Substitutions in a nanobody designed against a Rokubacteria PilZ domain-containing protein

The target was a PilZ domain-containing protein from unclassified Candidatus Rokubacteria, possibly a single domain of it.

Target sequence: MEEKRKHPRARVYWDVTVWKVSVEDETGTQWDGETVDLSPGGVKVRFAGTLEPGTQVTLIFAPPDGGPIISARASVVRRDARGHSFAFAALSYADYVRLQKMVKART

Starting nanobody, numbered sequentially along the chain: QVQLVESGGGLVQPGGSLRLSCAASRSLSSFLLVGWYRQAPGKERESVASHLAGGKLIYADSVKGRFTISRDNAKNTVYLQMNSLKPEDTAVYYCTTLGKISGEWSWGQGTQVTVSS

All structures and effects on binding described here came from a prediction model, and none was measured.

The first mutant carried I101->N in the nanobody's CDR3, and its predicted affinity was about unchanged. I101 had rested against target loop residue E26, with its backbone hydrogen-bonded to target R73. Asparagine kept the backbone bond and hydrogen-bonded to E26, while nanobody K56 gained a bond to target T17. Trading a nonpolar contact for a polar one appeared to be an even exchange in this setting.

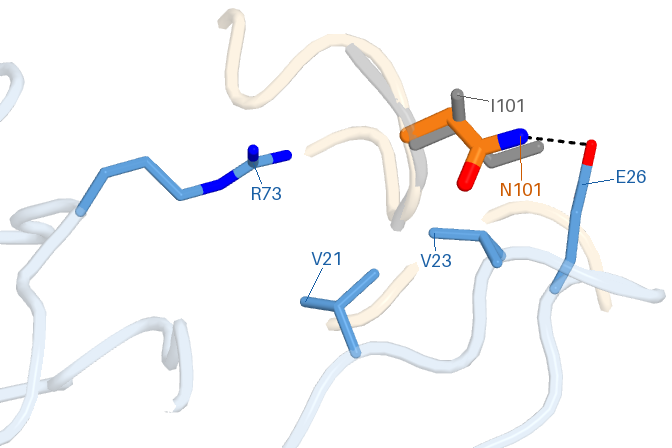
I101->N near target V21, V23, E26 and R73, with the old side chain gray, the new one orange and the target's residues blue. Dashes in these pictures mark polar contacts in a single prediction; the text counts only contacts that most of the models share.

A53->S in CDR2 also left computed binding about where it was. Alanine had lain against target W19, whereas serine only brushed W19 and Q30, and the neighboring nanobody G54 lost its backbone hydrogen bond to target Q30. The new hydroxyl found no steady partner, and the starting design remained the parent sequence.

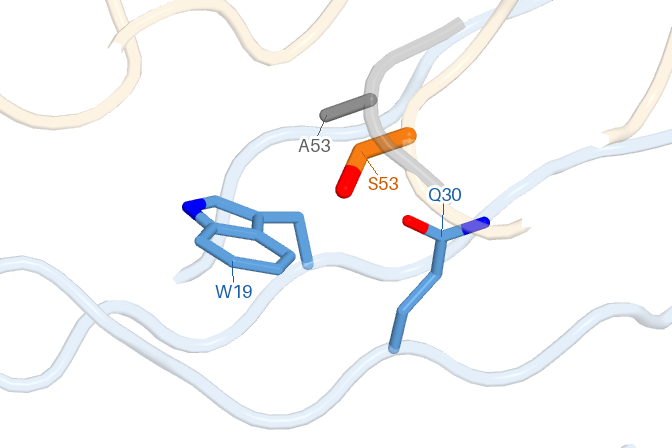
A53->S beside target W19 and Q30.

A mutant combining K56->N in CDR2 with I101->Y and W105->Y in CDR3 was predicted to bind far more weakly. In the parent sequence, K56 had touched target D32, I101 had engaged target E26 and R73, and W105 had covered target I69 and S71. The mutant could not be placed on the target with confidence, so no new contacts could be read and no single substitution blamed.

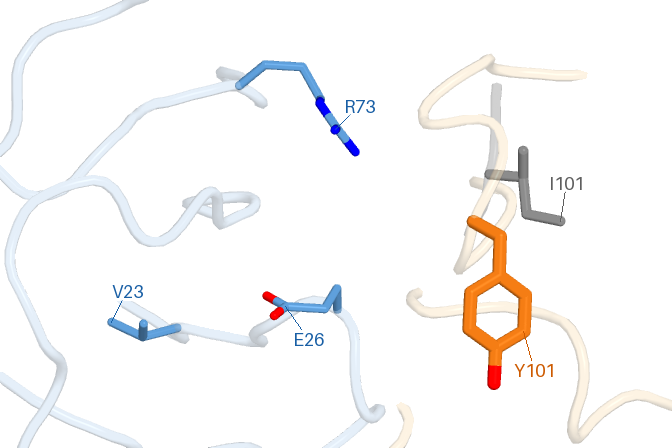
I101->Y with target V23, E26 and R73.

With S29->N and L33->I in CDR1 and G103->Q in CDR3, predicted affinity held roughly steady. Position 29 still only grazed target E26, and position 33 shifted from target I69 to I60. Glutamine reached further than glycine could, hydrogen-bonding to target T58 and lying against R73. However, nanobody I101 lost its backbone bond to R73 and W105 lost contact with target I69, so gains and losses may have cancelled.

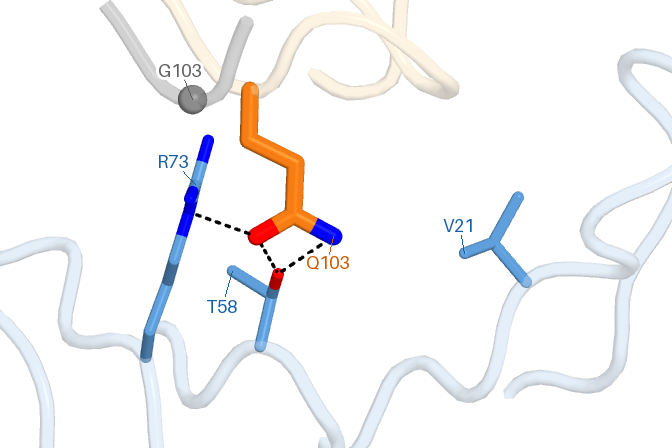
G103->Q among target V21, T58 and R73.

S30->T in CDR1, together with L52->I and A53->S in CDR2, was predicted to stabilize the complex. Serine 53 gave up alanine's contact with target W19 and hydrogen-bonded to target Q30 through both backbone and side chain, while nanobody G54 lost its bond to that residue. I52 touched target T17 more lightly than leucine had, and T30 made no steady contact where serine had grazed target E26. Since A53->S alone had been neutral, the gain presumably involved the accompanying substitutions, perhaps through their positioning of the serine. This mutant became the parent sequence.

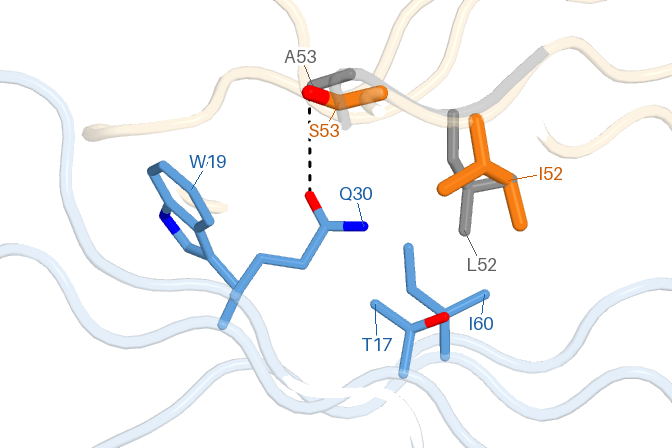
L52->I and A53->S with target T17, W19, Q30 and I60.

Computed binding went up with L98->V in CDR3, and the substitution was carried forward. Leucine had pressed against target I60, while the shorter valine made only light contact with target I60 and S71. Elsewhere, nanobody T30 came to rest against target E26. A smaller hydrophobic side chain may have let the loops settle more comfortably on the target's strands, although the contacts alone did not establish this.

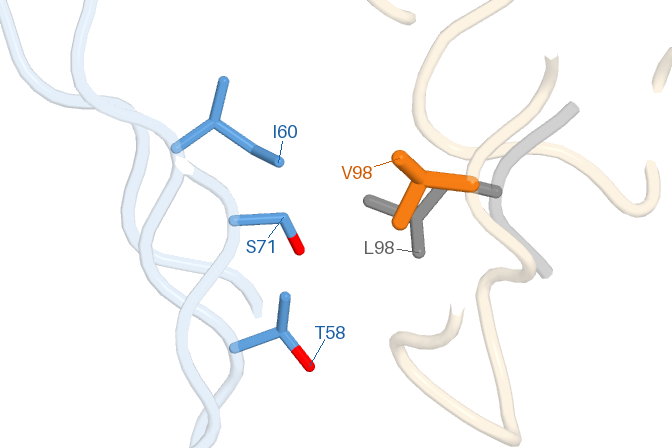
L98->V facing target T58, I60 and S71.

S53->R in CDR2 made little difference to predicted affinity. Arginine preserved the backbone and side-chain hydrogen bonds to target Q30 and added contact with target W19. The position evidently had room for a long, charged side chain, but the parent sequence kept serine.

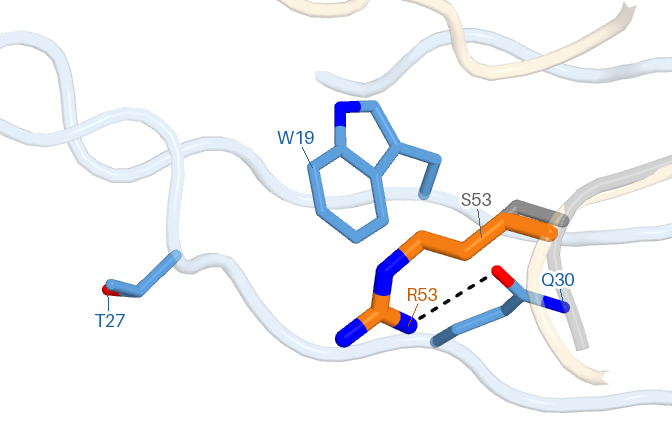
S53->R near target W19, T27 and Q30.

The S50->N mutant, also in CDR2, was predicted to bind about as tightly as the parent sequence. Asparagine sat more fully against target I69 than serine had. A polar amide has little to offer an aliphatic side chain, which may be why the closer contact brought no benefit.

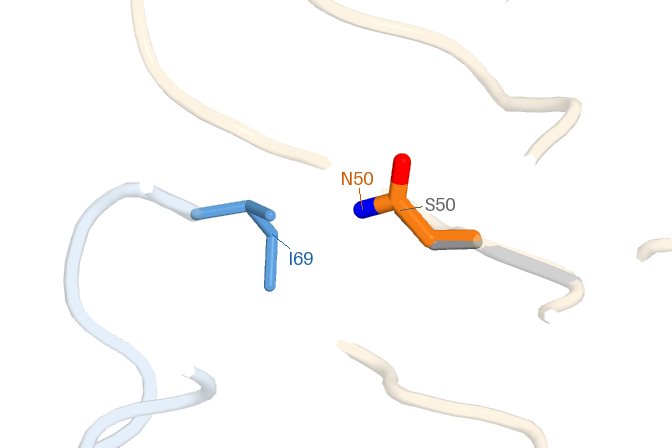
S50->N next to target I69.

Predicted affinity fell sharply with L32->T in CDR1. Leucine had spanned W19, T58 and I60 on the target's strands, and threonine reached only W19. Nanobody K56 gained a salt bridge to target D15, but this did not make up the difference. The likely cause was that a shorter, partly polar side chain left much of this largely hydrophobic patch uncovered.

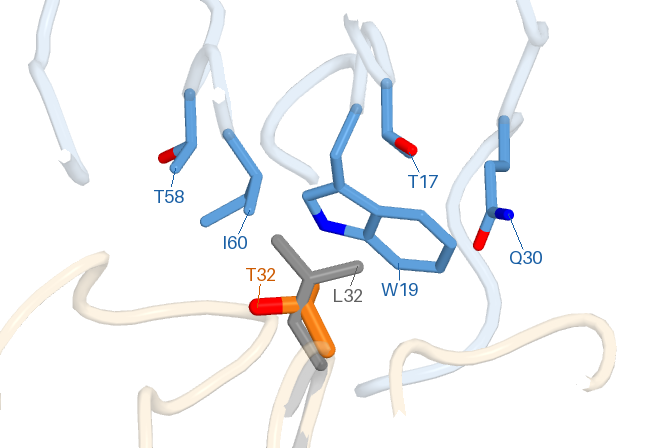
L32->T with target T17, W19, Q30, T58 and I60.

The combination of L33->Y in CDR1 with V98->T and I101->V in CDR3 was predicted to diminish binding greatly. Tyrosine still met target I69, and threonine kept valine's light contact with target I60 and S71. V101 retained target E26 but no longer reached D25. These modest changes did not explain so large a drop, though placing hydroxyl groups near the target's isoleucines may have contributed.

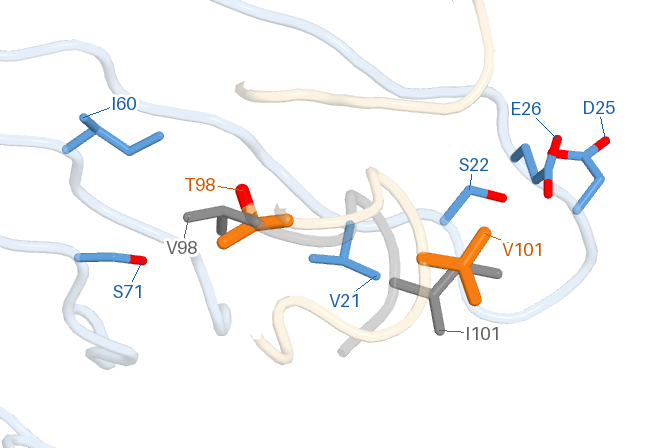
I101->V and V98->T with target V21, S22, D25, E26, I60 and S71.

K100->V in CDR3 was predicted to destabilize the complex. Lysine had both lain along target W19 and hydrogen-bonded to it through the backbone, and valine kept only the nonpolar contact. Nanobody I101 regained its backbone bond to target R73, while nanobody I58 lost contact with target I69. A short, branched residue may have suited the loop's shape less well than flexible lysine.

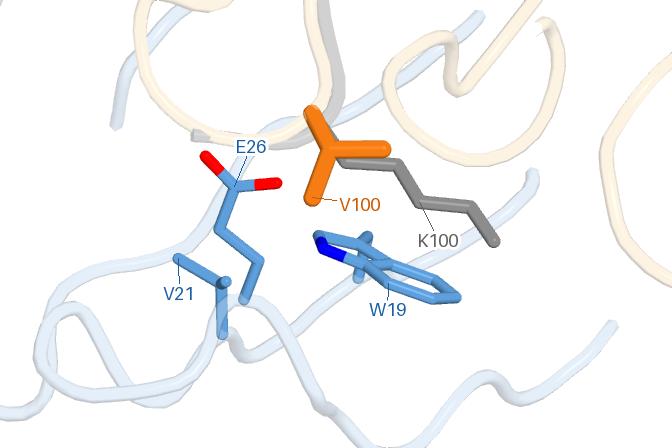
K100->V beside target W19, V21 and E26.

Computed binding went down steeply for L33->H in CDR1. Histidine touched target I69 just as leucine had, and nanobody I52 gained contact with target I60, so the contacts offered no clear explanation. Both histidine and tyrosine had now appeared here in much poorer mutants, while isoleucine had appeared in a neutral one. This suggested a preference for aliphatic side chains over polar rings, although only histidine was tried alone.

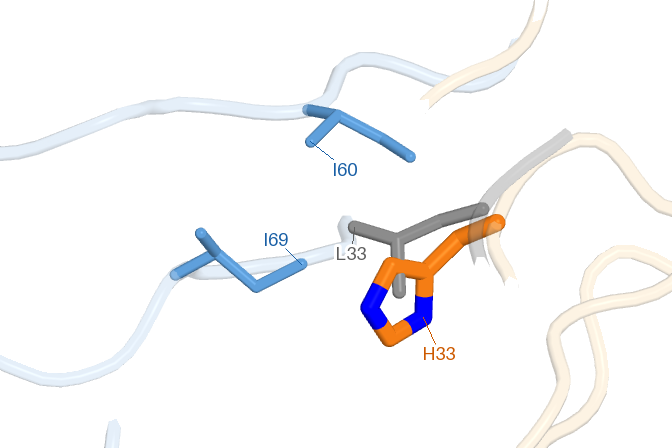
L33->H near target I60 and I69.

I101->N, tried again in the current parent sequence, was predicted to bind far more tightly. Isoleucine had simply leaned on target D25 and E26. Asparagine hydrogen-bonded to target W19, D25 and the backbone of S22, nestled against V21 and D25, and bonded through its own backbone to R73. In the nanobody's CDR1, S29 gained a hydrogen bond to target E26 and T30 met target D25. The nanobody lost the backbone bonds from K100 to W19 and from S102 to R73, along with the contact between its I58 and target I69.

An amide can both donate and accept hydrogen bonds, which suits a polar loop with exposed backbone. Because the same substitution had been neutral in the starting design, some of the intervening changes at nanobody positions 30, 52, 53 and 98 probably brought these partners within reach. This mutant became the parent sequence.

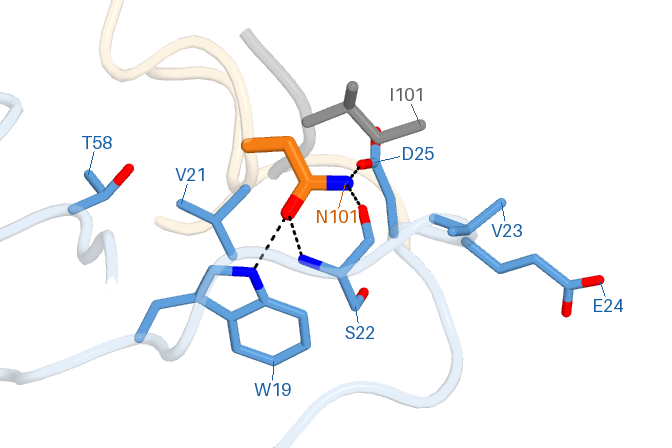
I101->N among target W19, V21, S22, V23, E24, D25 and T58.

Reverting CDR1 with T30->S had no appreciable effect on computed binding. Serine made no steady contact where threonine had touched target D25, and nanobody N101 lost its close packing with D25 while keeping its hydrogen bonds. The threonine methyl group thus seemed dispensable, though the parent sequence retained it.

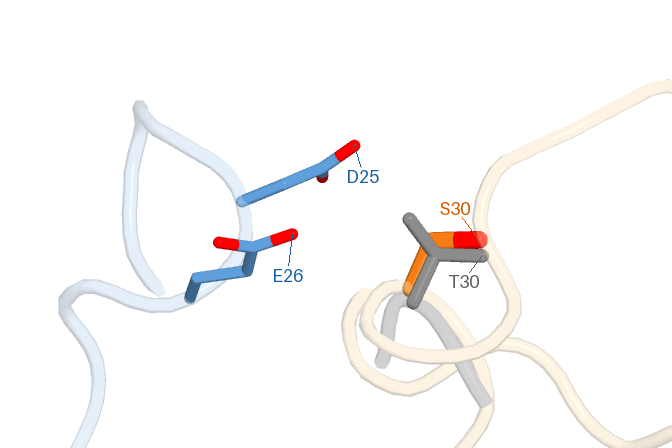
T30->S near target D25 and E26.

S50->I and G54->V in CDR2, made along with V98->L in CDR3, were predicted to destabilize the complex severely. I50 and V54 made fuller contact with target I69 and Q30, respectively, and L98 touched target I60 and S71, as valine did in this parent sequence. Other contacts appeared, including framework Y37 with target P68, but CDR1 residues T30, L32 and L33 lost target D25, T17 and I69, respectively. The added bulk may have displaced CDR1. That would agree with the earlier preference for valine at 98, but the substitutions were not separated here.

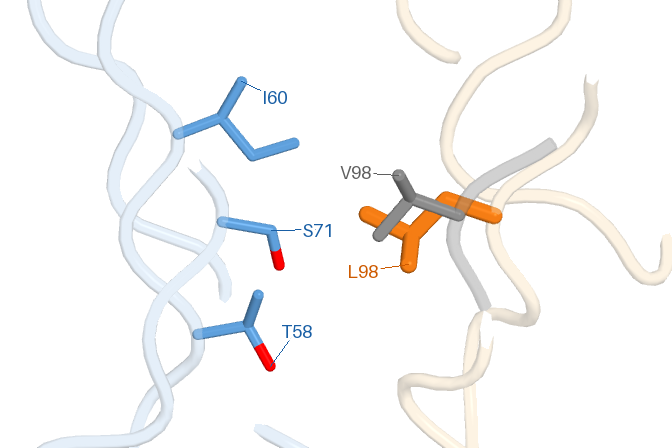
V98->L facing target T58, I60 and S71.

Predicted affinity was essentially the same after I52->V in CDR2. Valine kept isoleucine's contact with target T17, although nanobody S29 loosened against target E26, as did T30 and N101 against D25. Either branched side chain appeared adequate, and isoleucine stayed.

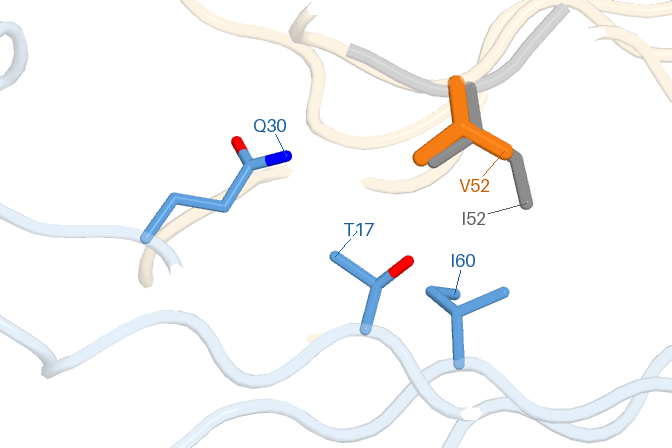
I52->V with target T17, Q30 and I60.

For the CDR3 mutant G99->S, K100->F and N101->Y, computed binding went down by a wide margin. S99 lost glycine's faint contact with target T58. F100 lay against target W19, V21 and E26 but lacked lysine's contact with D25 and backbone bond to T58. Y101 touched and hydrogen-bonded to target E26, giving up all of asparagine's partners, and nanobody S29 and T30 lost their hold on the same target loop. The aromatic rings were plausibly too large to reproduce the earlier fit, though no substitution could be singled out.

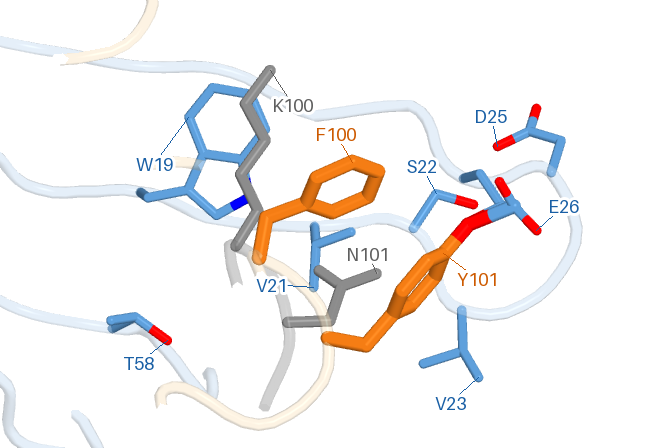
N101->Y and K100->F with target W19, V21, S22, V23, D25, E26 and T58.

A mutant with I58->Y in CDR2 and N101->I and S102->D in CDR3 was predicted to bind much more weakly. Nanobody Y58 covered target D15, A62 and I69, where isoleucine had only skimmed the latter two. D102 gained a backbone bond to target R73, K100 regained one to target W19, and K56 formed a salt bridge with target D32. However, I101 merely rested against target E26, and nanobody S29 and T30 again lost the loop. Given the isolated effect of I101->N, losing asparagine's hydrogen bonds was probably a major cause.

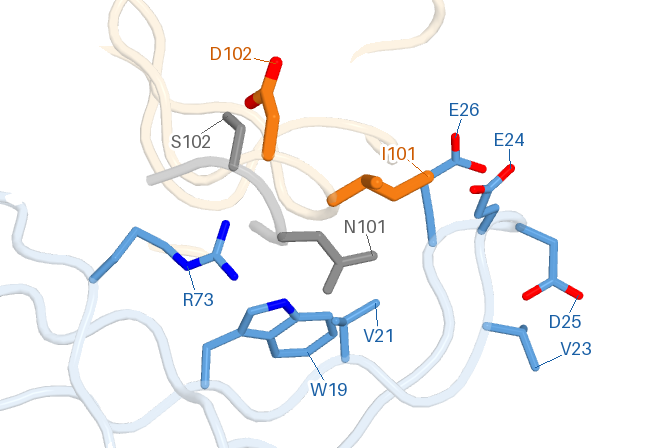
N101->I and S102->D with target W19, V21, V23, E24, D25, E26 and R73.

The best design overall carried S30->T, L52->I, A53->S, L98->V and I101->N. It had a confidently modelled interface and was predicted to bind far more tightly than the starting nanobody.

Final sequence: QVQLVESGGGLVQPGGSLRLSCAASRSLSTFLLVGWYRQAPGKERESVASHISGGKLIYADSVKGRFTISRDNAKNTVYLQMNSLKPEDTAVYYCTTVGKNSGEWSWGQGTQVTVSS

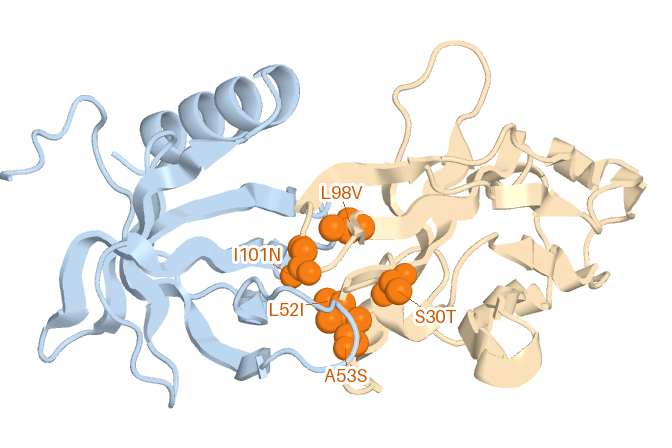
The whole final complex, with the target pale blue, the nanobody pale orange and the side chains that differ from the start shown as orange spheres.

For this target, the predictions favored aliphatic side chains over the strands and neighboring I69. Leucine at nanobody position 32 spanned target T17, W19, T58 and I60, leucine at 33 met target I69, and compact valine at 98 sat against target I60 and S71. W105 also covered target I69 and S71, but was never changed alone. At the target's V21 to E26 loop, the predictions favored asparagine at nanobody position 101, though only after changes elsewhere in the binder, with lysine beside it at 100 lying along target W19. Serine or arginine at 53 supplied hydrogen bonds to target Q30, and positions 30 and 52 tolerated conservative changes.

The predictions argued against threonine at 32, histidine at 33, valine at 100 and a return to isoleucine at 101. Combinations that put aromatic rings at the CDR3 tip, or added bulk at 50, 54 and 98, also fared poorly. Extra contacts and peripheral salt bridges did not rescue computed binding when the hydrophobic patch or the hydrogen bonds around N101 were disturbed.